Researcher: The target is flagellar basal-body rod protein FlgB: MNTQTQSIFDLAPKRLEWLATRQKVVAENIANADVAGFRAKDIESFASYLDSAAMTGVLPTAEVTEAKVNWSEDMSGNNVVLEEQIMEANATAGQFKIAANLYRKAHDMLQTVSGRR

The starting minibinder is: MSIDERLDEIERRLGRNPSRRERRELYRELLAVLNEAFREKDLEPPFEDDDEVEEAIESMMSQDPAEVMRRIRELVEIIDEIAALRR

The two are predicted to dock like this:
């Protein structure tokens, strides 16, 4: 369990960057769902990403690797399950919107209290 | 005393028609309560610097006290959700 304190201004860009990368990974999988031999890609967990970002002090790009799931392979060697990727795209977009709205609200409220310049 | 109870106490005291000096002290207490709410969620407090505290107090002095209290309560409510994004 990570007990270190975090600024919301540091956490927000990390969460949004991670979600943006996840969206790109899912979009690539969808775009290649009918390409022979294509292997679905996956992104590291957000927790792993946070650990990496904390060590570097910059906003790193999340690691992307081939997905380890092989059961869905079609006759062409493609293992993309399109319905699952579409569901993941929708979930990722929703999570991005929720996170962005929460951070925007928190930022605006803090600015109002502190006296915006 | 819970964060909510401390907020209720400050709001009650603001409603007693405090002097300008007393109102400034109540806002200083309000920022301390907000900082503690952030600490409870393992988030860095937003008003650690004396200059930031004084700037925020001056801003709140120029606003309707009821609106200040509403915004602070809303912020306390959403920091739980922000902290949850770390998982």
């Amino acid at each position: 369990m990570n007990t270190q304190t975090q600024s919301i201004f540091d956490l927000a860009p990390k969460r949004l960057e991670w979600l943006a990368t996840r969206q790109k990974v899912v979009a690539e999988n969808i775009a290649n769902a009918d390409v022979a031999g294509f292997r679905a890609k996956d992104i590291e967990s957000f927790a792993s990403y946070l650990d990496s970002a904390a060590m570097t002090g910059v906003l790193p790009t999340a690691e992307v690797t081939e997905a380890k799931v092989n059961w869905s392979e079609d006759m062409s060697g493609n293992n993309v399950v399109l319905e699952e990727q579409i569901m993941e795209a929708n979930a990722t977009a929703g999570q991005f919107k929720i996170a962005a709205n929460l951070y925007r609200k928190a930022h605006d409220m803090l600015q109002t209290v502190s006296g915006r310049r | 005393m819970s964060i909510d109870e401390r907020l209720d106490e400050i709001e009650r005291r603001l409603g007693r028609n405090p002097s300008r000096r007393e109102r400034r002290e109540l806002y200083r207490e309000l920022l301390a309560v907000l900082n503690e709410a952030f600490r409870e969620k393992d988030l860095e407090p937003p008003f650690e610097d004396d200059d930031e505290v004084e700037e925020a107090i001056e801003s709140m002095m120029s606003q309707d006290p009821a609106e200040v209290m509403r915004r602070i309560r809303e912020l306390v409510e959403i920091i739980d959700e922000i902290a949850a994004l770390r998982r």

Modeller: All structures and effects of mutations discussed here come from computed predictions, not measurements.

Researcher: Leu85, in the binder's fourth helix, rests against target Ala99 and Tyr103. Is L85N predicted to be favourable for binding?

Modeller: It is predicted to be neutral, so the starting design remains our baseline, the best so far. Asn85 meets target Arg15 instead, and binder Leu75 loses target Met109. The leucine's contacts seem dispensable.

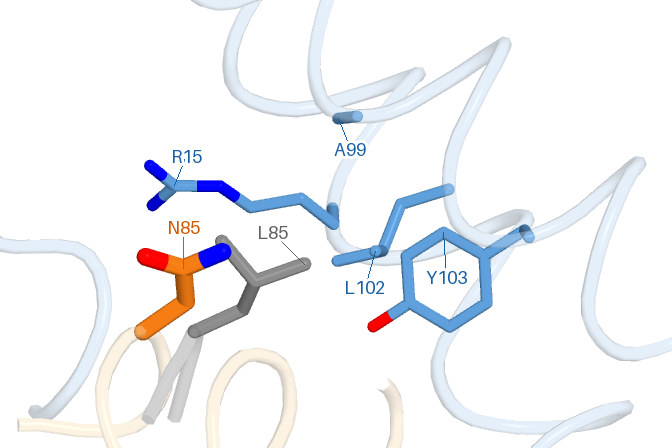
L85N, with the old side chain gray, the new one orange, and target Arg15, Ala99, Leu102 and Tyr103 blue. Each close-up shows one of several predicted models, with close polar atoms joined by dashes; a bond that most other predictions lack is treated as absent in the text.

Researcher: In the same helix, Ile78 touches target Leu102, Lys105 and Met109. Is I78M expected to make the binder stick better?

Modeller: No, predicted binding is worse, and Ile78 stays. No reliable pose emerges, so I can only suggest that flexible methionine fits this surface less well than a compact, branched side chain.

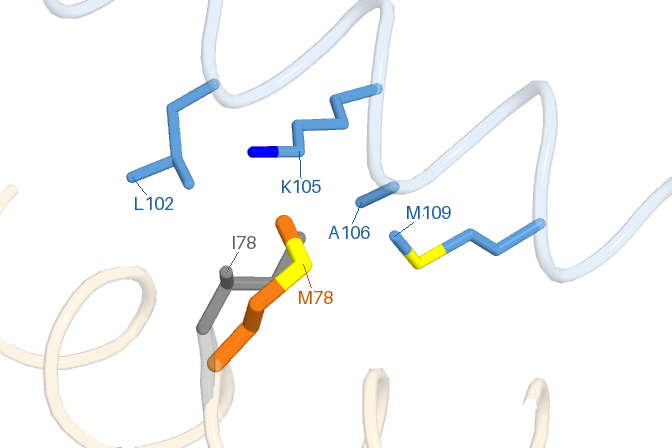
I78M beside target Leu102, Lys105, Ala106 and Met109.

Researcher: The binder's loop residue Phe47 contacts target Leu110, Val113 and Ser114; Ala56, in its third helix, meets target Val113; and Ile82, in its fourth, meets target Ile8, Leu102 and Tyr103. Is F47L+A56Y+I82W predicted to bind better or worse than the baseline?

Modeller: Far worse in the prediction, with no dependable pose, so it is dropped. Two bulky additions may crowd the interface while the loop loses an aromatic ring, but their effects cannot be separated.

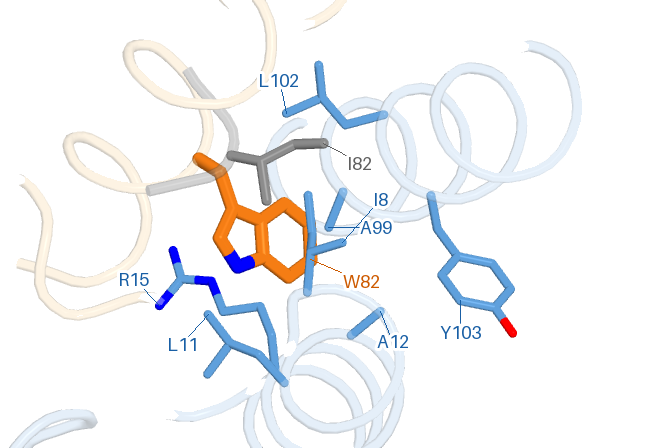
I82W among target Ile8, Leu11, Leu102 and Tyr103.

Researcher: In the binder's loop, Leu43 touches target Ile8, while Glu44 touches target Ser7 and shares a backbone hydrogen bond with target Gln6. Give me the expected outcome of L43M+E44D+A56V, which also enlarges the alanine facing target Val113.

Modeller: Binding is likely to be greatly impaired, so the baseline stands. With no trustworthy pose, a disturbed loop and crowding at binder position 56 both remain guesses.

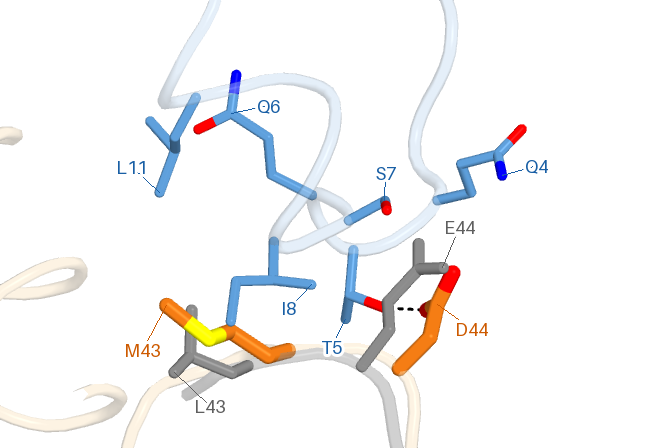
L43M+E44D near target Gln6, Ser7, Ile8 and Leu11.

Researcher: What is the expected outcome of A56E alone, at that same contact with target Val113?

Modeller: Diminished binding is predicted, and Ala56 stays. The binder cannot be placed reliably. A longer, charged side chain plausibly sits badly against valine, and a preference for something small would also fit the mutants containing A56Y and A56V.

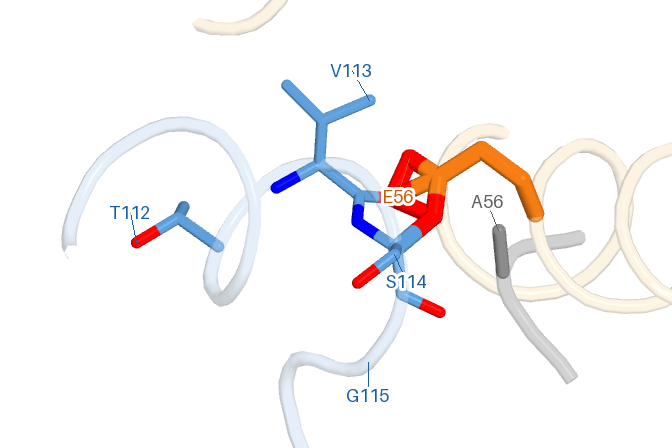
A56E beside target Thr112, Val113, Ser114 and Gly115.

Researcher: Back at binder Leu85, against target Ala99 and Tyr103, is L85F predicted to be favourable?

Modeller: Yes, the prediction is favourable, and this becomes the baseline. Phe85 keeps target Ala99 and trades Tyr103 for the target's Arg15, Phe46 and Leu102. Binder Ile82 also shifts from target Tyr103 to Leu11. The broad ring probably spans this largely hydrophobic patch better than leucine or asparagine can.

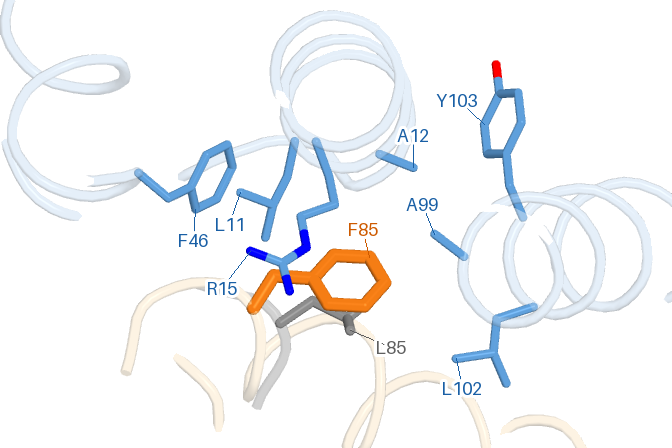
L85F among target Arg15, Phe46, Ala99, Leu102 and Tyr103.

Researcher: Binder Pro46, in the loop, touches target Leu110; binder Ala56 now only grazes target Val113 and Ser114; and Leu75, in the fourth helix, meets target Ala106 and Leu110. Is P46L+A56Q+L75W predicted to bind better or worse?

Modeller: Much worse, by the prediction, so none of it is kept. There is no credible pose to inspect. Tryptophan may be too large for the space between the helices, though binder position 56 also grows again.

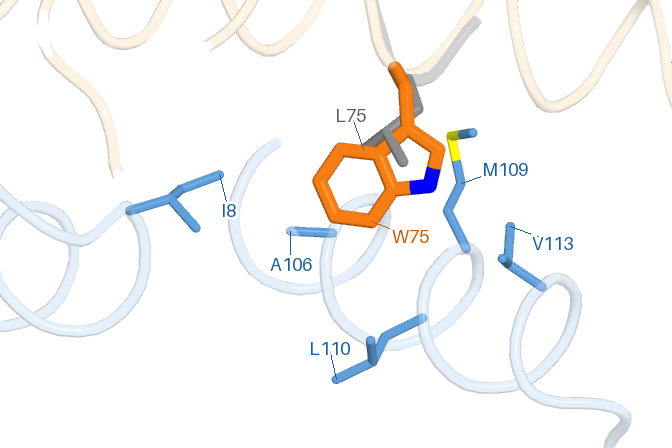
L75W near target Ala106, Met109, Leu110 and Val113.

Researcher: Binder Glu55, in the third helix, brushes target Ser114 and Arg116. In the fourth, Leu75 meets target Ala106 and Leu110, and Arg86 lies against target Leu11 and Leu50. Give me the expected outcome of E55D+L75V+R86H.

Modeller: Binding is expected to be severely impaired, and the baseline holds. No pose is convincing. All three side chains get shorter and may no longer reach their partners, but none can be singled out.

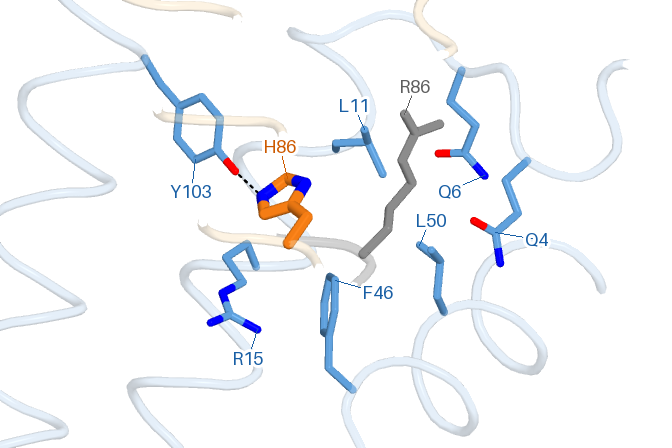
R86H near target Leu11, Arg15, Phe46 and Leu50.

Researcher: What is the expected outcome of P46E, replacing the loop proline that touches target Leu110?

Modeller: Improved binding is predicted, so P46E joins L85F in the baseline. Glu46 touches target Phe9 and forms a hydrogen bond, involving backbone, with target Arg116. Binder Ala56 gains target Ser114 and binder Phe85 gains target Ala12, while the binder's Leu43 and Phe47 loosen from target Ile8 and Val113, respectively. Removing proline's rigid ring may let the loop settle differently.

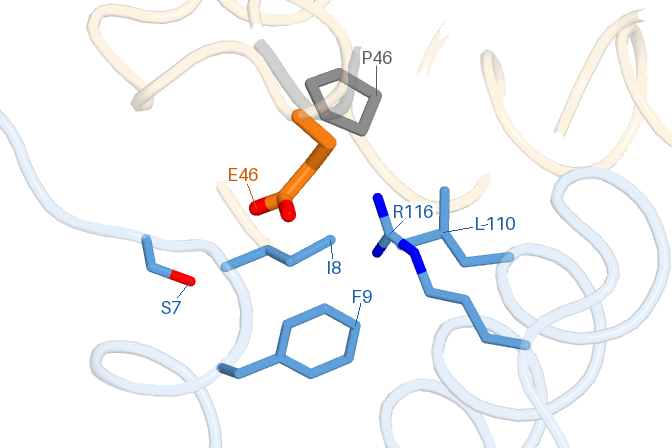
P46E beside target Ile8, Phe9, Leu110 and Arg116.

Researcher: Binder Leu43 now only skims the target's Thr5 through Ile8 and Leu11. Is L43F expected to make the binder stick better?

Modeller: No, predicted binding stays roughly where it was, and so does the baseline. Phe43 settles against target Ile8 and Leu11, and binder Glu46 and Ile79 gain target Leu110 and Ile8, respectively. Binder Phe85 loses target Ala12. The added contacts bring no clear benefit.

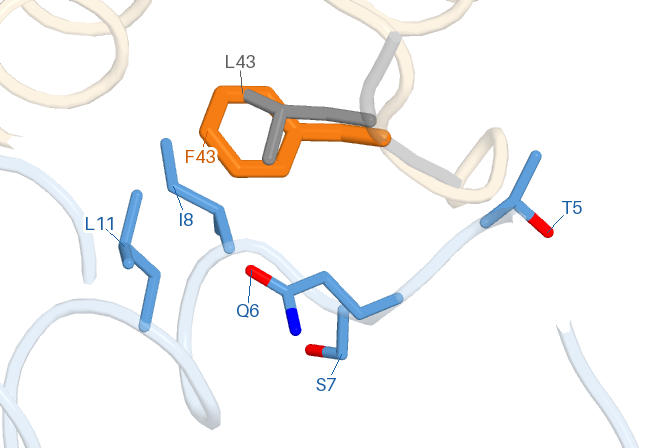
L43F beside target Gln6, Ser7, Ile8 and Leu11.

Researcher: In the binder's fourth helix, Glu74 touches target Met109, and Ile78 touches target Leu102, Lys105, Ala106 and Met109. With that loop mutation included, is L43F+E74Q+I78V predicted to bind better or worse?

Modeller: Neither; it is modelled as about the same and is not adopted. Phe43 again meets target Ile8 and Leu11, while Gln74 and Val78 keep their predecessors' partners. The charge at 74 seems unnecessary, and valine retains the branching near the backbone that methionine lacks.

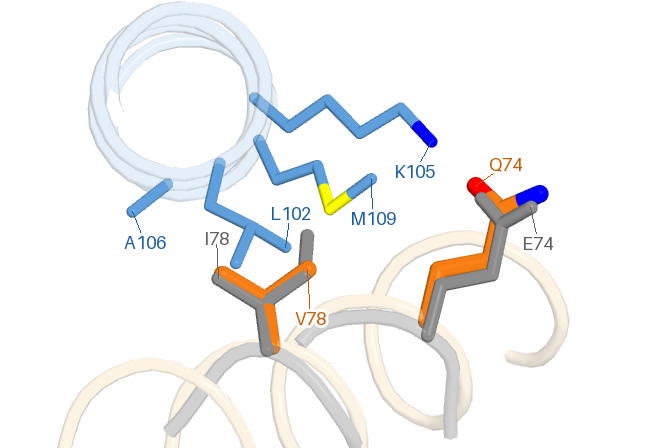
E74Q+I78V facing target Leu102, Lys105, Ala106 and Met109.

Researcher: Give me the expected outcome of L43W, at the leucine that skims the target's Thr5 through Ile8 and Leu11.

Modeller: Binding is likely to be greatly impaired, so Leu43 stays. Trp43 reaches target Ser7, Ile8 and Leu11, but the binder's Glu44, Ile82 and Arg86 lose their packing with target Gln6, Leu11 and Leu50, respectively. Since phenylalanine is tolerated, the larger double ring may be displacing its neighbours.

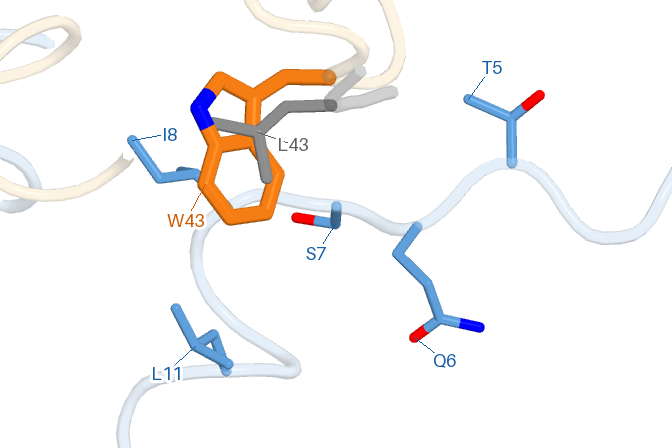
L43W beside target Gln6, Ser7, Ile8 and Leu11.

Researcher: Arg71, in the binder's fourth helix, leans on target Thr112. What is the expected outcome of R71K?

Modeller: Binding is predicted to be essentially unchanged, so the baseline stands. Lys71 keeps target Thr112 and adds Met109. One long, positively charged side chain apparently substitutes for the other.

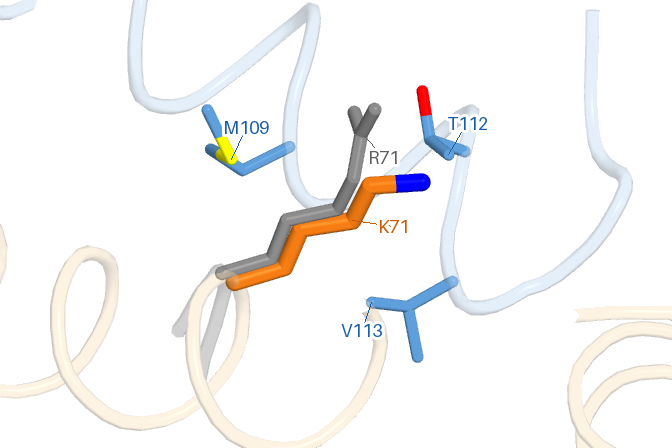
R71K near target Met109, Thr112 and Val113.

Researcher: Further along that helix, Ile78 covers target Leu102, Lys105, Ala106 and Met109; Ile82 meets target Ile8, Leu11 and Leu102; and Ala83 just reaches target Leu11. Is I78W+I82V+A83Y predicted to be favourable?

Modeller: No, the prediction is strongly unfavourable, and the mutant is discarded. Its pose is unresolved. Two large rings might hold the helix away from the target, or the smaller Val82 might leave a gap.

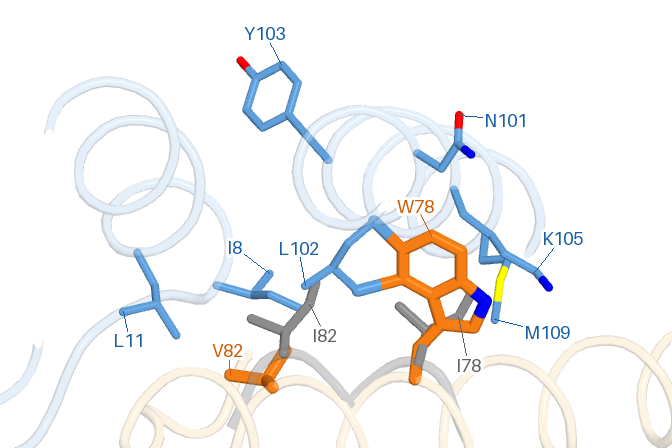
I78W+I82V among target Ile8, Leu11, Leu102, Lys105 and Met109.

Researcher: Gln63, in a binder loop, hydrogen-bonds to the backbone of target Thr112. Is Q63W expected to make the binder stick better?

Modeller: No, modelled binding gets worse, so Gln63 is retained. Trp63 touches target Thr112 without that bond, and binder Ser59 loses its bond to the backbone of target Gly115. Binder Phe38 gains target Leu110, which apparently does not repay the lost polar contacts.

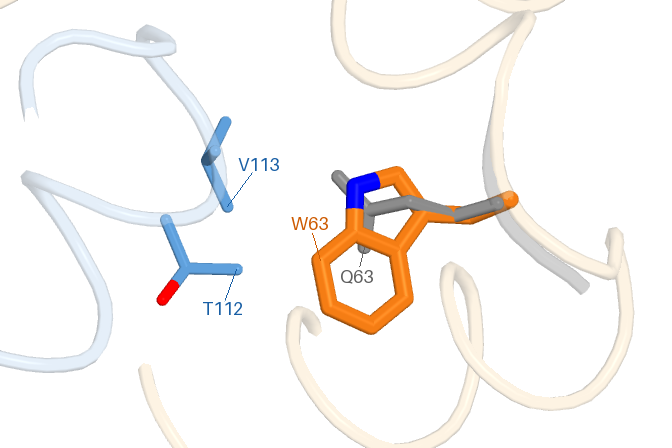
Q63W beside target Thr112 and Val113.

Researcher: Near the binder's end, Arg86 lies against target Leu11 and Leu50. Is R86F predicted to bind better or worse?

Modeller: Far worse in the prediction, so Arg86 stays. Phe86 moves to target Ala12, Arg15 and Ala99, and binder Phe85 gains target Gln95 and Ile98. Meanwhile, binder Ile78 and Ile82 lose target Leu102 and Leu11, respectively, and binder Ser59 loses its bond to target Thr112. The ring may draw the binder into a poorer overall fit.

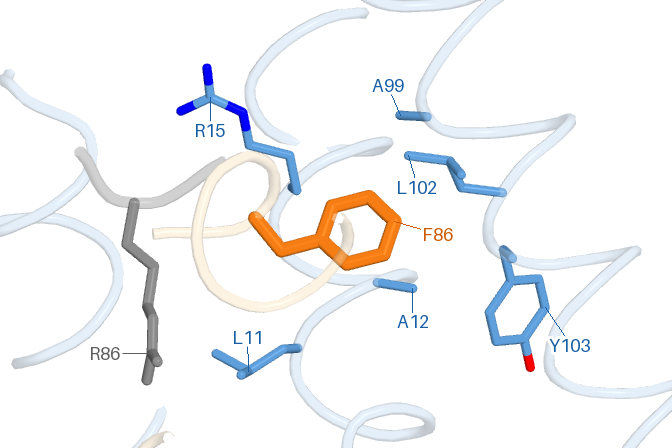
R86F near target Leu11, Ala12, Arg15 and Ala99, with the old binder laid onto the new pose.

Researcher: Binder Glu44 touches target Thr5 and Gln6, sharing a backbone bond with the latter. In the third helix, Glu52 forms a salt bridge with target Arg116, and Glu55 grazes target Ser114. Give me the expected outcome of E44I+E52A+E55A.

Modeller: Predicted binding is comparable to the baseline, which stays. Ile44 keeps those contacts and adds target Ser7, Ala52 loses the salt bridge, and Ala55 remains marginal. The backbone bond needs no glutamate, and these charges seem dispensable, although opposing effects could cancel.

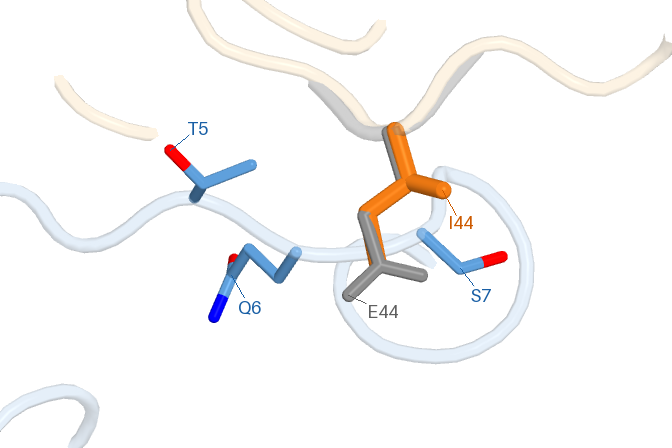
E44I beside target Thr5, Gln6 and Ser7.

Researcher: In the binder's second helix, Leu31 brushes target Val113 and Phe38 rests on target Ile8, while the loop's Leu43 skims the target's N-terminal stretch. What is the expected outcome of L31F+F38A+L43V?

Modeller: Diminished binding is predicted, so it is set aside. Phe31 meets target Val113 and Val43 meets target Ser7, but Ala38 has no stable partner. Binder Glu44 also loses packing with target Thr5 and Gln6. Removing the Phe38 ring is a plausible cause, though it is not isolated.

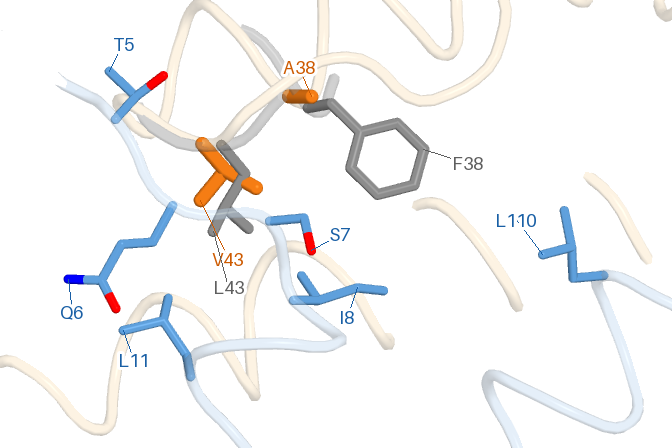
F38A+L43V near target Ser7, Ile8, Leu11 and Leu110.

Researcher: Binder Met60, in the third helix, touches target Val113; binder Arg71 leans on target Thr112; and binder Leu43 still skims target Ile8 and its neighbours. Give me the expected outcome of L43F+M60L+R71L.

Modeller: Binding is predicted to improve, and this becomes the baseline. Phe43 meets target Ile8 and Leu11, Leu60 keeps target Val113, and Leu71 spans target Met109, Thr112 and Val113. Binder Phe38 and Glu46 gain target Leu110, and binder Phe47 regains target Val113. Hydrophobic packing may outweigh the lost salt bridge to target Arg116 and hydrogen bond to target Gly115. L43F alone is neutral, so the gain presumably needs one or both leucines.

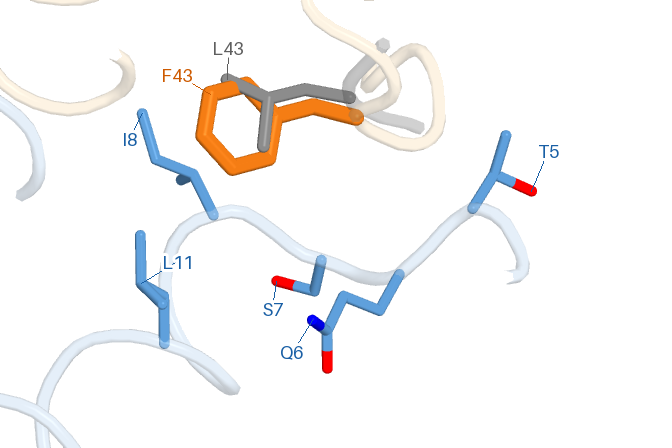
L43F near target Thr5, Gln6, Ser7, Ile8 and Leu11.

Researcher: Which design is best overall?

Modeller: The one carrying L43F+P46E+M60L+R71L+L85F, which has a confidently modelled interface and is predicted to bind far better than the start: MSIDERLDEIERRLGRNPSRRERRELYRELLAVLNEAFREKDFEPEFEDDDEVEEAIESLMSQDPAEVMRLIRELVEIIDEIAAFRR

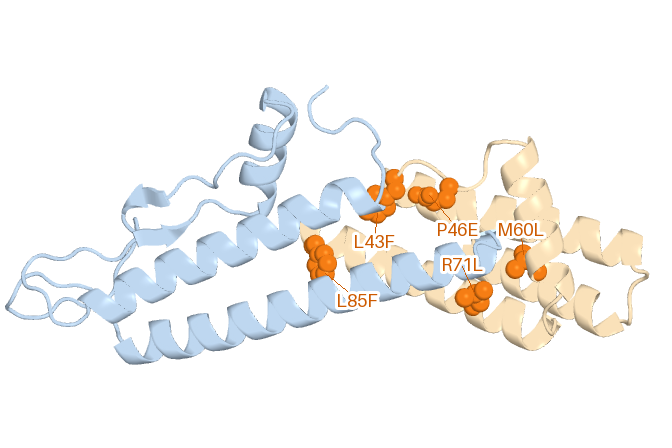
The final complex, with the target pale blue, the binder pale orange and the mutated side chains as orange spheres.

Researcher: What does this target want from a binder?

Modeller: The predictions favour a closely fitted hydrophobic face. The binder's fourth helix lays Leu71, Leu75, Ile78, Ile82 and Phe85 along the target's Ala99 to Val113, with Ile82 and Phe85 also reaching target Ile8 and Arg15, respectively. Binder position 85 prefers phenylalanine, 78 suits a compact branched residue, and 86 does much better with arginine than phenylalanine.

The binder's Phe38, Phe43 and Phe47 together cover target Ile8, Leu11, Leu110 and Val113, with its small Ala56 and aliphatic Leu60 also against that valine. Its loop favours glutamate over proline at 46, while its Glu44 backbone and Ser59 hydrogen-bond to the target's backbone. Charges at binder positions 44, 52, 55 and 74 appear negotiable.

The predictions argue against tryptophan at binder positions 43 and 63, methionine at 78 and glutamate at 56. Less certainly, because those mutations come in combinations, they also discourage other enlargements of Ala56, removing the Phe38 ring, and tryptophan at 75, 78 or 82.